Student: Which surface of shikimate kinase does this minibinder cover?

The target sequence is MRAIYITGYMGAGKTTIGKALSKELGIDVIDTDQKIEEKQGRVIRDIFAKEGERSFRQYESEMLCSLPTKDVIITTGGGIVERIENREWMKENGTVVYLYCDPYVIADRLHEDITRPLFQKENVEAFVAKFEERRAFYEEAVIQIDTTNKSIQEVTEEILRRINS

The starting binder is RRPMTEAEEREFLRLAKEALDALERNGNDFRHPEVQRRLEAAFSFAAKYESNNIEFFLSLLKRVIEQ

This is the structural model for those sequences.
């Protein structure tokens, strides 16, 4: 079976759904951000702080193209769709599954996890604007699932139906 | 609001790193007064701009929460 690429904005549930699919399909799940950290021997925050976003995006593309393309689920960072070579790689080598979640709902969830007075209205606006900048790239995926008001089980079953159809 | 310059992006990343380091020093306790000060500084700085980096910072904080 060709690779299954899970895309979506941060907080859309990619890691959780990737693990659930792995259990149902009996294949491994690999997270690109985790693999970047392992290869670099550094956490992503230190890569960004020392080398900036452009270096991280290069490492991200290199990692994506080095991973297996068969019998694997690959969960990706929210920004992987920004580079056309990443989008083309995923389309050529597997099935792309976009997990959509309403970015305002994601922001509300983050607000609850981080204490309320710290996360300002302007921060929410910038967070949603970043999603809108990426939206068309996410929507290139052949399978698009709205997760906003769905359980892990509902989302996983819908993906399995779409992959087998 | 305008986008950050490169210098302002570096300053934001420095503030973000300080907040994440404060979390690590304080057992990932988001309520710790030092953590609160550092988070507030980073979010307040970013709020002045059309910040492309707020999503990145939030993604790192979410990874801490999920540990």
């Amino acid at each position: 079976m060709r690779a299954i690429y899970i895309t979506g904005y941060m907080g859309a549930g990619k890691t959780t759904i990737g693990k659930a699919l792995s259990k149902e399909l009996g294949i491994d799940v690999i997270d690109t951000d985790q693999k970047i950290e392992e290869k670099q021997g550094r956490v992503i925050r230190d890569i960004f702080a020392k080398e900036g976003e452009r270096s991280f995006r290069q490492y991200e593309s290199e990692m994506l193209c080095s991973l297996p393309t068969k019998d694997v689920i690959i969960t990706t960072g929210g920004g992987i769709v920004e580079r056309i070579e990443n989008r083309e790689w995923m389309k050529e080598n597997g099935t792309v599954v976009y997990l959509y979640c309403d970015p305002y709902v994601i922001a509300d969830r983050l607000h609850e996890d981080i204490t309320r007075p710290l996360f300002q209205k302007e921060n929410v606006e910038a967070f949603v604007a970043k999603f809108e900048e990426r939206r068309a790239f996410y929507e290139e995926a052949v399978i698009q699932i709205d997760t906003t008001n769905k359980s892990i089980q509902e989302v996983t079953e819908e993906i399995l139906r779409r992959i087998n159809s | 609001r305008r986008p950050m310059t490169e210098a302002e992006e570096r300053e934001f990343l420095r503030l973000a790193k300080e907040a994440l380091d404060a979390l690590e020093r304080n057992g990932n306790d988001f309520r710790h007064p030092e953590v609160q000060r550092r988070l507030e500084a980073a979010f307040s700085f970013a709020a002045k701009y059309e910040s492309n980096n707020i999503e990145f910072f939030l993604s790192l904080l979410k990874r801490v929460i999920e540990q």

Tutor: Its three helices cover the target's helical stretch around Arg45 and Phe48, the loop holding Tyr9 and Met10, and the region from Leu110 to Arg134. All structures and effects here are computed predictions, not measurements.

Student: The binder's Leu58 packs against the target's Leu110, Phe119 and Phe127. What does L58F do?

Tutor: It is predicted to impair binding severely. The ring meets the target's Met10 and Phe127, but the binder shifts and loses salt bridges to Arg45 and Glu125. Phenylalanine is probably too bulky here.

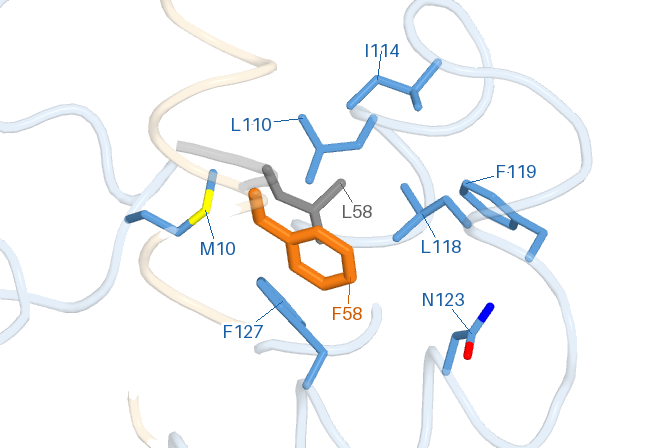
L58F near the target's Met10, Leu110 and Phe127, with the old side chain gray, the new one orange and target residues blue. Dashes in these pictures mark polar contacts in a single prediction; a bond that most other predictions lack is treated as absent in the text.

Student: Binder Leu13 only grazes the target's Phe48. What about L13Y?

Tutor: Predicted binding improves, and this variant becomes the parent sequence. Tyrosine rests against the target's Phe48 and Gly52, apparently covering surface that leucine hardly reaches.

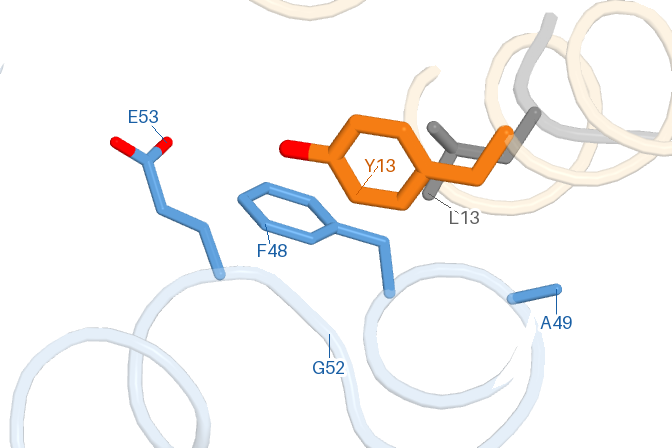
L13Y beside the target's Phe48, Gly52 and Glu53.

Student: Binder Ser51, in a loop, brushes the target's Ala126. And S51I?

Tutor: The mutation is predicted to be very damaging. Isoleucine packs against Ala126, while binder Tyr13 loses the target's Gly52. A branched side chain may strain the loop, though the contacts leave the cause unclear.

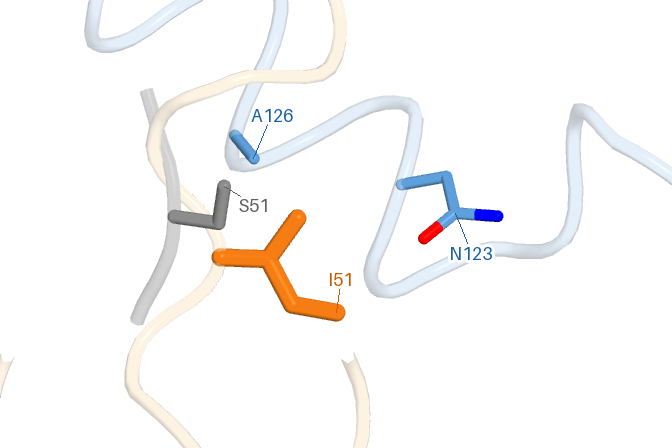
S51I with the target's Asn123 and Ala126.

Student: Binder Phe43 touches the target's Ile114, Leu118 and Phe119, and has a backbone hydrogen bond with Asn123. How does F43Q fare?

Tutor: It is predicted to impair binding greatly. No reliable pose emerges, perhaps because a long polar side chain suits this greasy patch poorly.

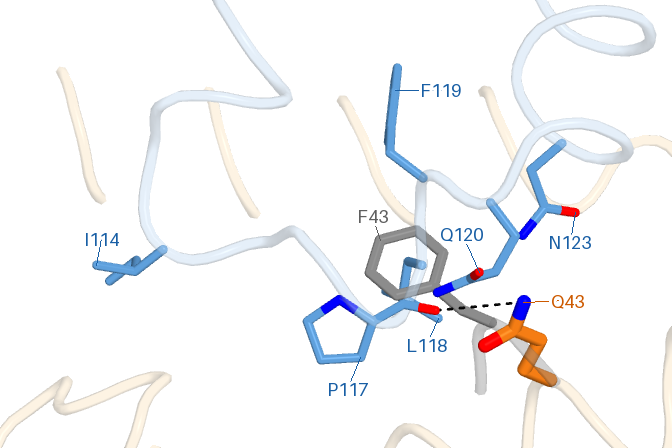
F43Q near the target's Ile114, Leu118 and Phe119.

Student: In the binder, Gln36 touches the target's Arg116, Asn52 contacts Lys130 and Glu133, and Arg63 pairs with Glu37. What if Q36Y, N52F and R63L come together?

Tutor: Predicted binding suffers badly. Tyr36 hydrogen-bonds to the target's Pro117 backbone, but Phe52 scarcely reaches Lys130 and Leu63 has no steady partner. The binder shifts, also losing salt bridges to Arg45 and Asp46. No single mutation can be blamed.

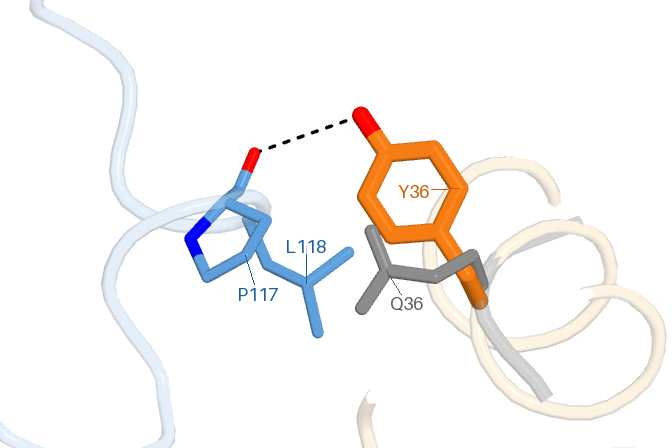
Q36Y by the target's Pro117 and Leu118, with the old binder laid onto the new pose.

Student: What about N52K alone, replacing the asparagine that hydrogen-bonds to the target's Glu133?

Tutor: It is predicted to be tolerated, with no clear gain, so the parent sequence stays. Lysine forms a salt bridge with Glu133, which may simply trade one polar contact for another.

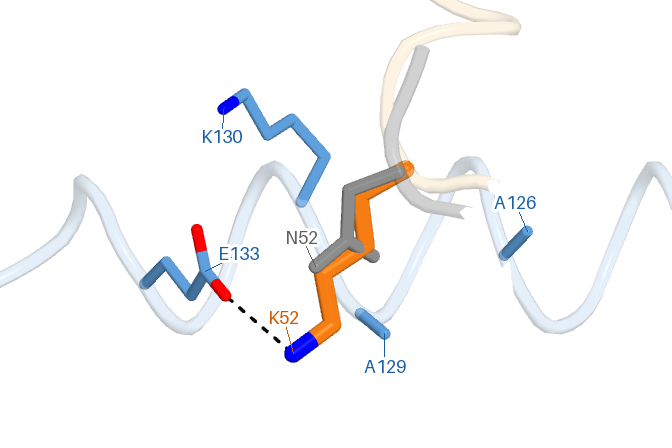
N52K near the target's Ala129, Lys130 and Glu133.

Student: Binder Glu55 sits against the target's Tyr9, Met10 and Phe127 and pairs with Arg134. What happens with E55M?

Tutor: This is predicted to be highly damaging, and the binder has no dependable placement. Methionine offers similar length without the charge, suggesting that Arg134 needs an acidic partner.

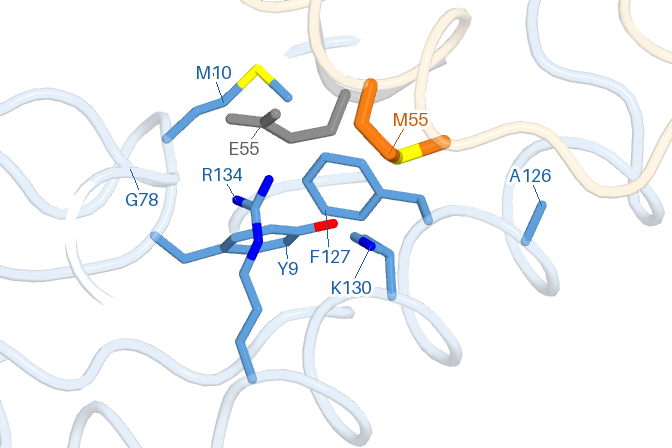
E55M among the target's Tyr9, Phe127 and Arg134.

Student: Back at binder Phe43, against the target's Ile114, Leu118 and Phe119, what does F43R do?

Tutor: It is predicted to impair binding sharply, leaving the pose uncertain. Burying a charge among those nonpolar residues is probably costly.

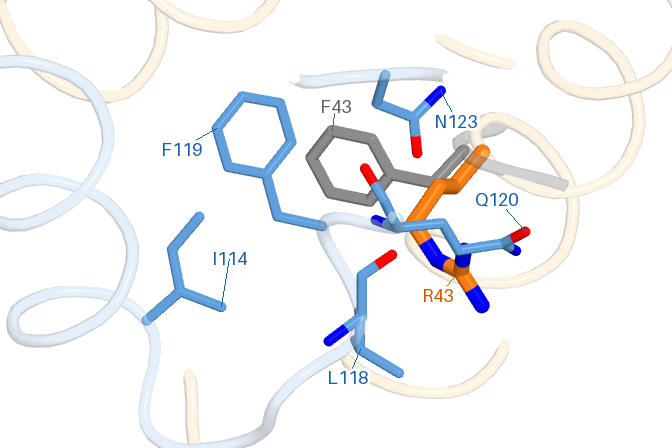
F43R overlaid on the parent's pose, near the target's Leu118 and Phe119.

Student: Take F43T, E55D and I65H together. Binder Phe43 covers that patch, Glu55 pairs with the target's Arg134, and Ile65 touches Asp113.

Tutor: The combination is predicted to be advantageous and becomes the parent sequence. Thr43 keeps the target's Leu118 and the backbone bond with Asn123, so an aromatic ring appears dispensable. Asp55 retains the Arg134 salt bridge, and His65 hydrogen-bonds to the Asp113 backbone and touches Ile114. Binder Arg10 and Ala47 also gain hydrogen bonds. The credit cannot be divided among the mutations.

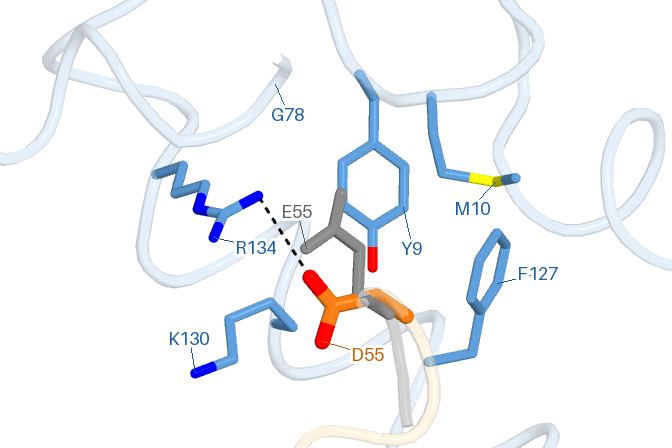
E55D with the target's Tyr9, Lys130 and Arg134.

Student: Binder Phe56 touches the target's Phe48, Leu58 lies against Leu110, Leu118, Phe119 and Phe127, and Ser59 meets Met10. What about F56H, L58V and S59A?

Tutor: Together they are predicted to be very damaging, with no trustworthy pose. Nonpolar packing may weaken at several points, but the individual effects are unresolved.

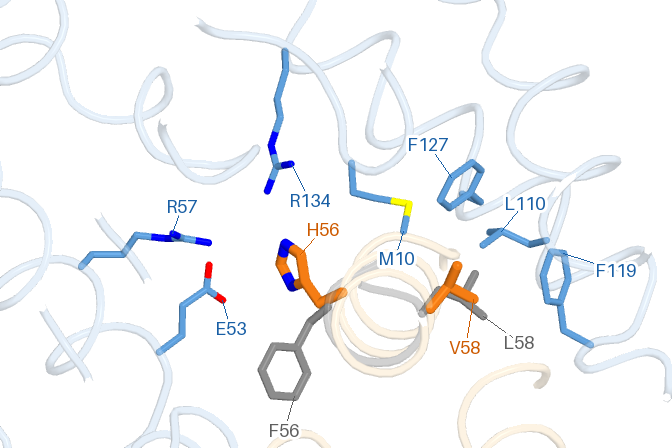
L58V and F56H overlaid on the parent's pose, near the target's Met10, Glu53 and Phe127.

Student: And L58G alone, removing the leucine from that hydrophobic cluster?

Tutor: Predicted binding is essentially unchanged, and the parent sequence stands. Glycine makes only glancing contacts, but binder Phe57 and Leu61 pick up the target's Leu118 and Ile114, possibly compensating. This site seems to accept empty space more readily than extra bulk.

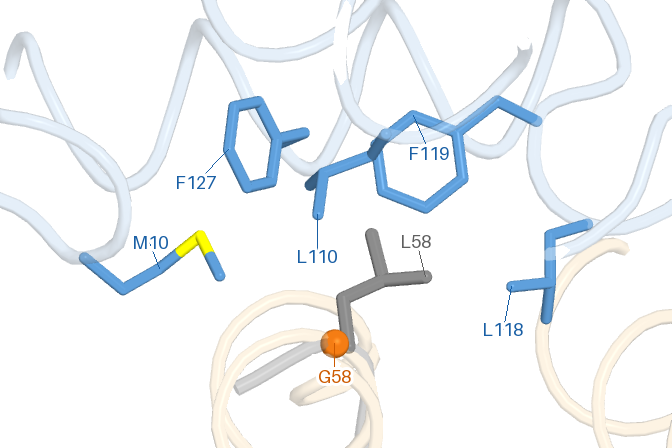
L58G near the target's Leu110, Phe119 and Phe127.

Student: Binder Tyr13 now contacts the target's Phe48, Gly52 and Glu53, Asp55 pairs with Arg134, and Leu58 fills the cluster. How do Y13L, D55E and L58F fare together?

Tutor: They are predicted to impair binding substantially. Leu13 lacks tyrosine's hydrogen bond to the target's Glu53, Glu55 keeps its salt bridge, and Phe58 again meets Met10 while losing Leu110 and Phe119. This fits the earlier single mutations at 13 and 58, without isolating a cause.

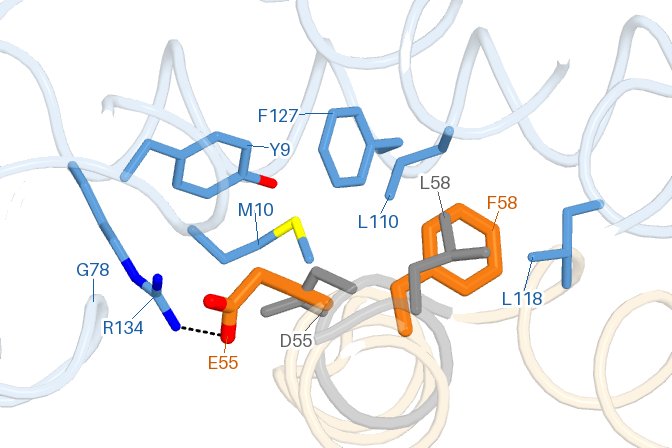
D55E and L58F by the target's Met10, Phe127 and Arg134.

Student: Binder Arg31 lightly touches the target's Thr115. What does R31V do?

Tutor: It is predicted to be neutral and is not carried forward. Valine makes no lasting target contact, and arginine probably contributed little.

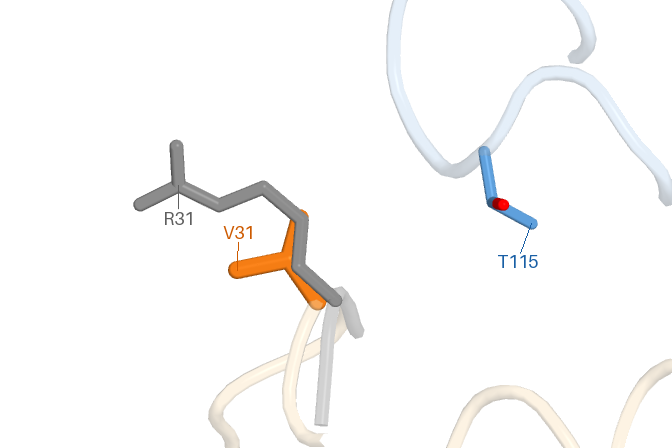
R31V near the target's Thr115.

Student: What about Y13H, where the binder's tyrosine packs against the target's Phe48 and Gly52 and hydrogen-bonds to Glu53?

Tutor: A large loss of binding is predicted. Histidine bonds instead to the backbone of the target's Phe48 and Ala49, leaving Gly52 and Glu53, and binder Arg10 loses Lys50 and Glu51. Tyrosine's reach and hydroxyl probably matter more than simply having a ring.

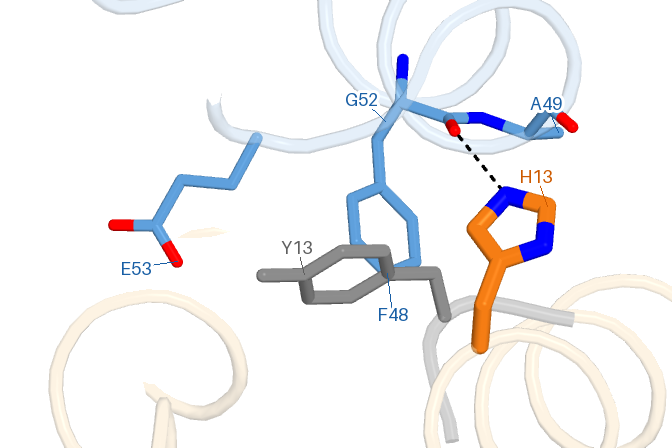
Y13H beside the target's Phe48, Ala49 and Glu53.

Student: Binder Ala47 has a backbone hydrogen bond with the target's Asn123. And A47D?

Tutor: The mutation is predicted to be severely damaging, and no convincing pose forms. Aspartate may crowd this close approach or be repelled by the target's Glu122.

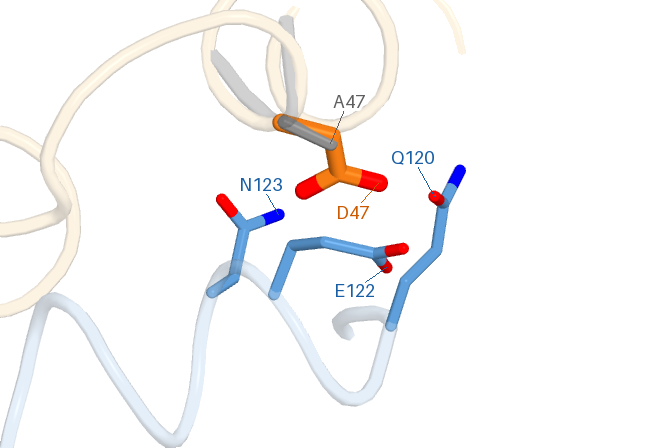
A47D overlaid on the parent's pose, near the target's Glu122 and Asn123.

Student: Binder His65 bonds to the target's Asp113 backbone and touches Ile114. What happens with H65F?

Tutor: It is predicted to be tolerated, and the parent sequence keeps histidine. Phenylalanine still packs against Asp113, and binder Leu61 takes up Ile114, so that hydrogen bond seems optional.

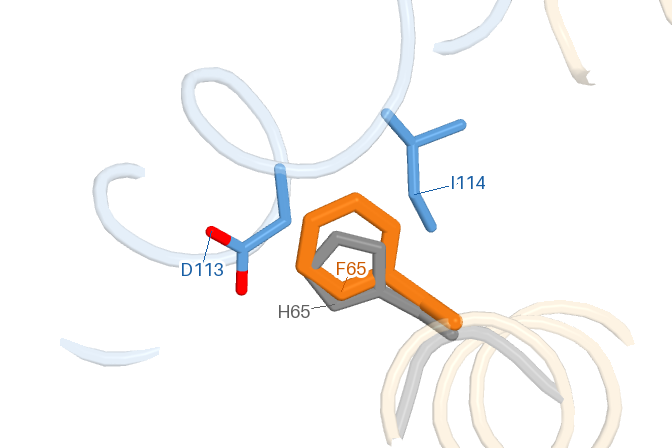
H65F with the target's Asp113 and Ile114.

Student: Binder Thr43 touches the target's Leu118, Ala46 grazes Asn123, and His65 bonds to Asp113. What about T43F, A46G and H65I?

Tutor: This variant is predicted to impair binding, though less drastically than the other losses. Phe43 gains no contacts over threonine, Gly46 still skims Asn123, and Ile65 lacks the hydrogen bond. Glycine may loosen the helix, but its effect is not separated from the two reversions.

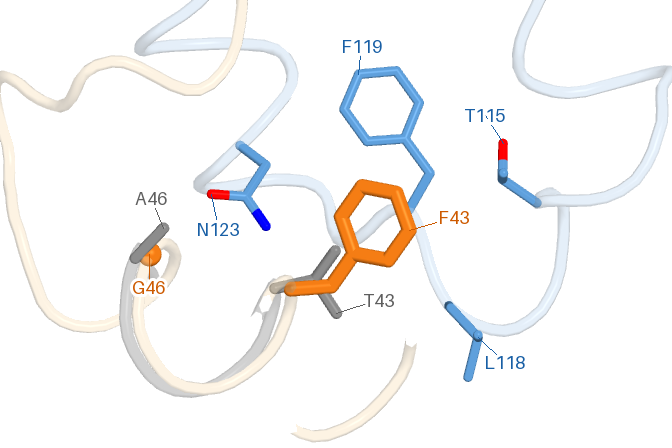
T43F and A46G near the target's Leu118 and Asn123.

Student: Binder Asp21 forms a salt bridge with the target's Arg45, yet lies close to the like-charged Asp46. What does D21T do?

Tutor: It is predicted to impair binding heavily, with no reliable pose. The salt bridge probably outweighs any repulsion, and threonine also suits helices poorly.

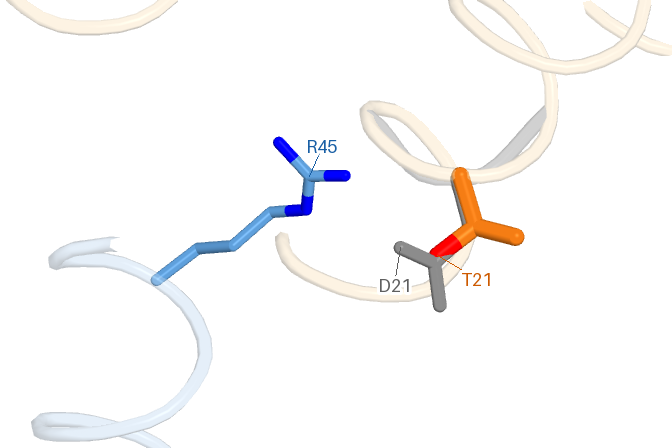
D21T overlaid on the parent's pose, beside the target's Arg45.

Student: Which design comes out best?

Tutor: The one carrying L13Y, F43T, E55D and I65H. It has a confidently modelled interface and is predicted to bind better than the start.

Its sequence is RRPMTEAEEREFYRLAKEALDALERNGNDFRHPEVQRRLEAATSFAAKYESNNIDFFLSLLKRVHEQ

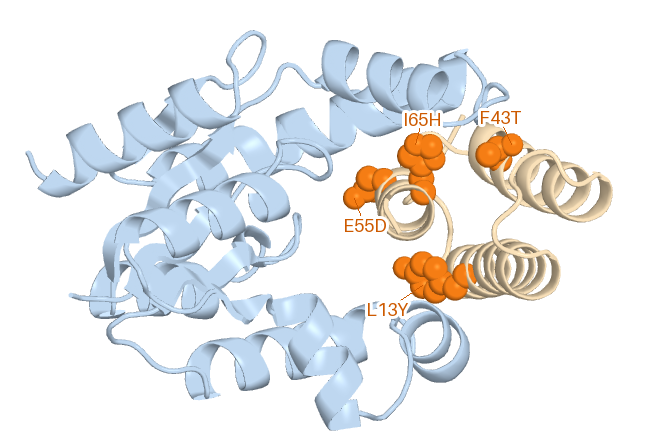
The final complex, with the target pale blue, the binder pale orange and the changed side chains as orange spheres.

Student: So what does this target want from a binder?

Tutor: The predictions favor acidic residues at binder positions 21 and 55, facing the target's Arg45 and Arg134, and tyrosine at 13, spanning Phe48 to Glu53. Near the target's Leu118 and Asn123, they favor threonine or phenylalanine at 43 over glutamine or arginine, and alanine at 47 over aspartate. Leucine at 58 fits the hydrophobic cluster, where glycine is tolerated too. Binder positions 31, 52 and 65 allow some variation. The predictions argue against removing either acid, placing phenylalanine at 58, or putting isoleucine in the loop at 51.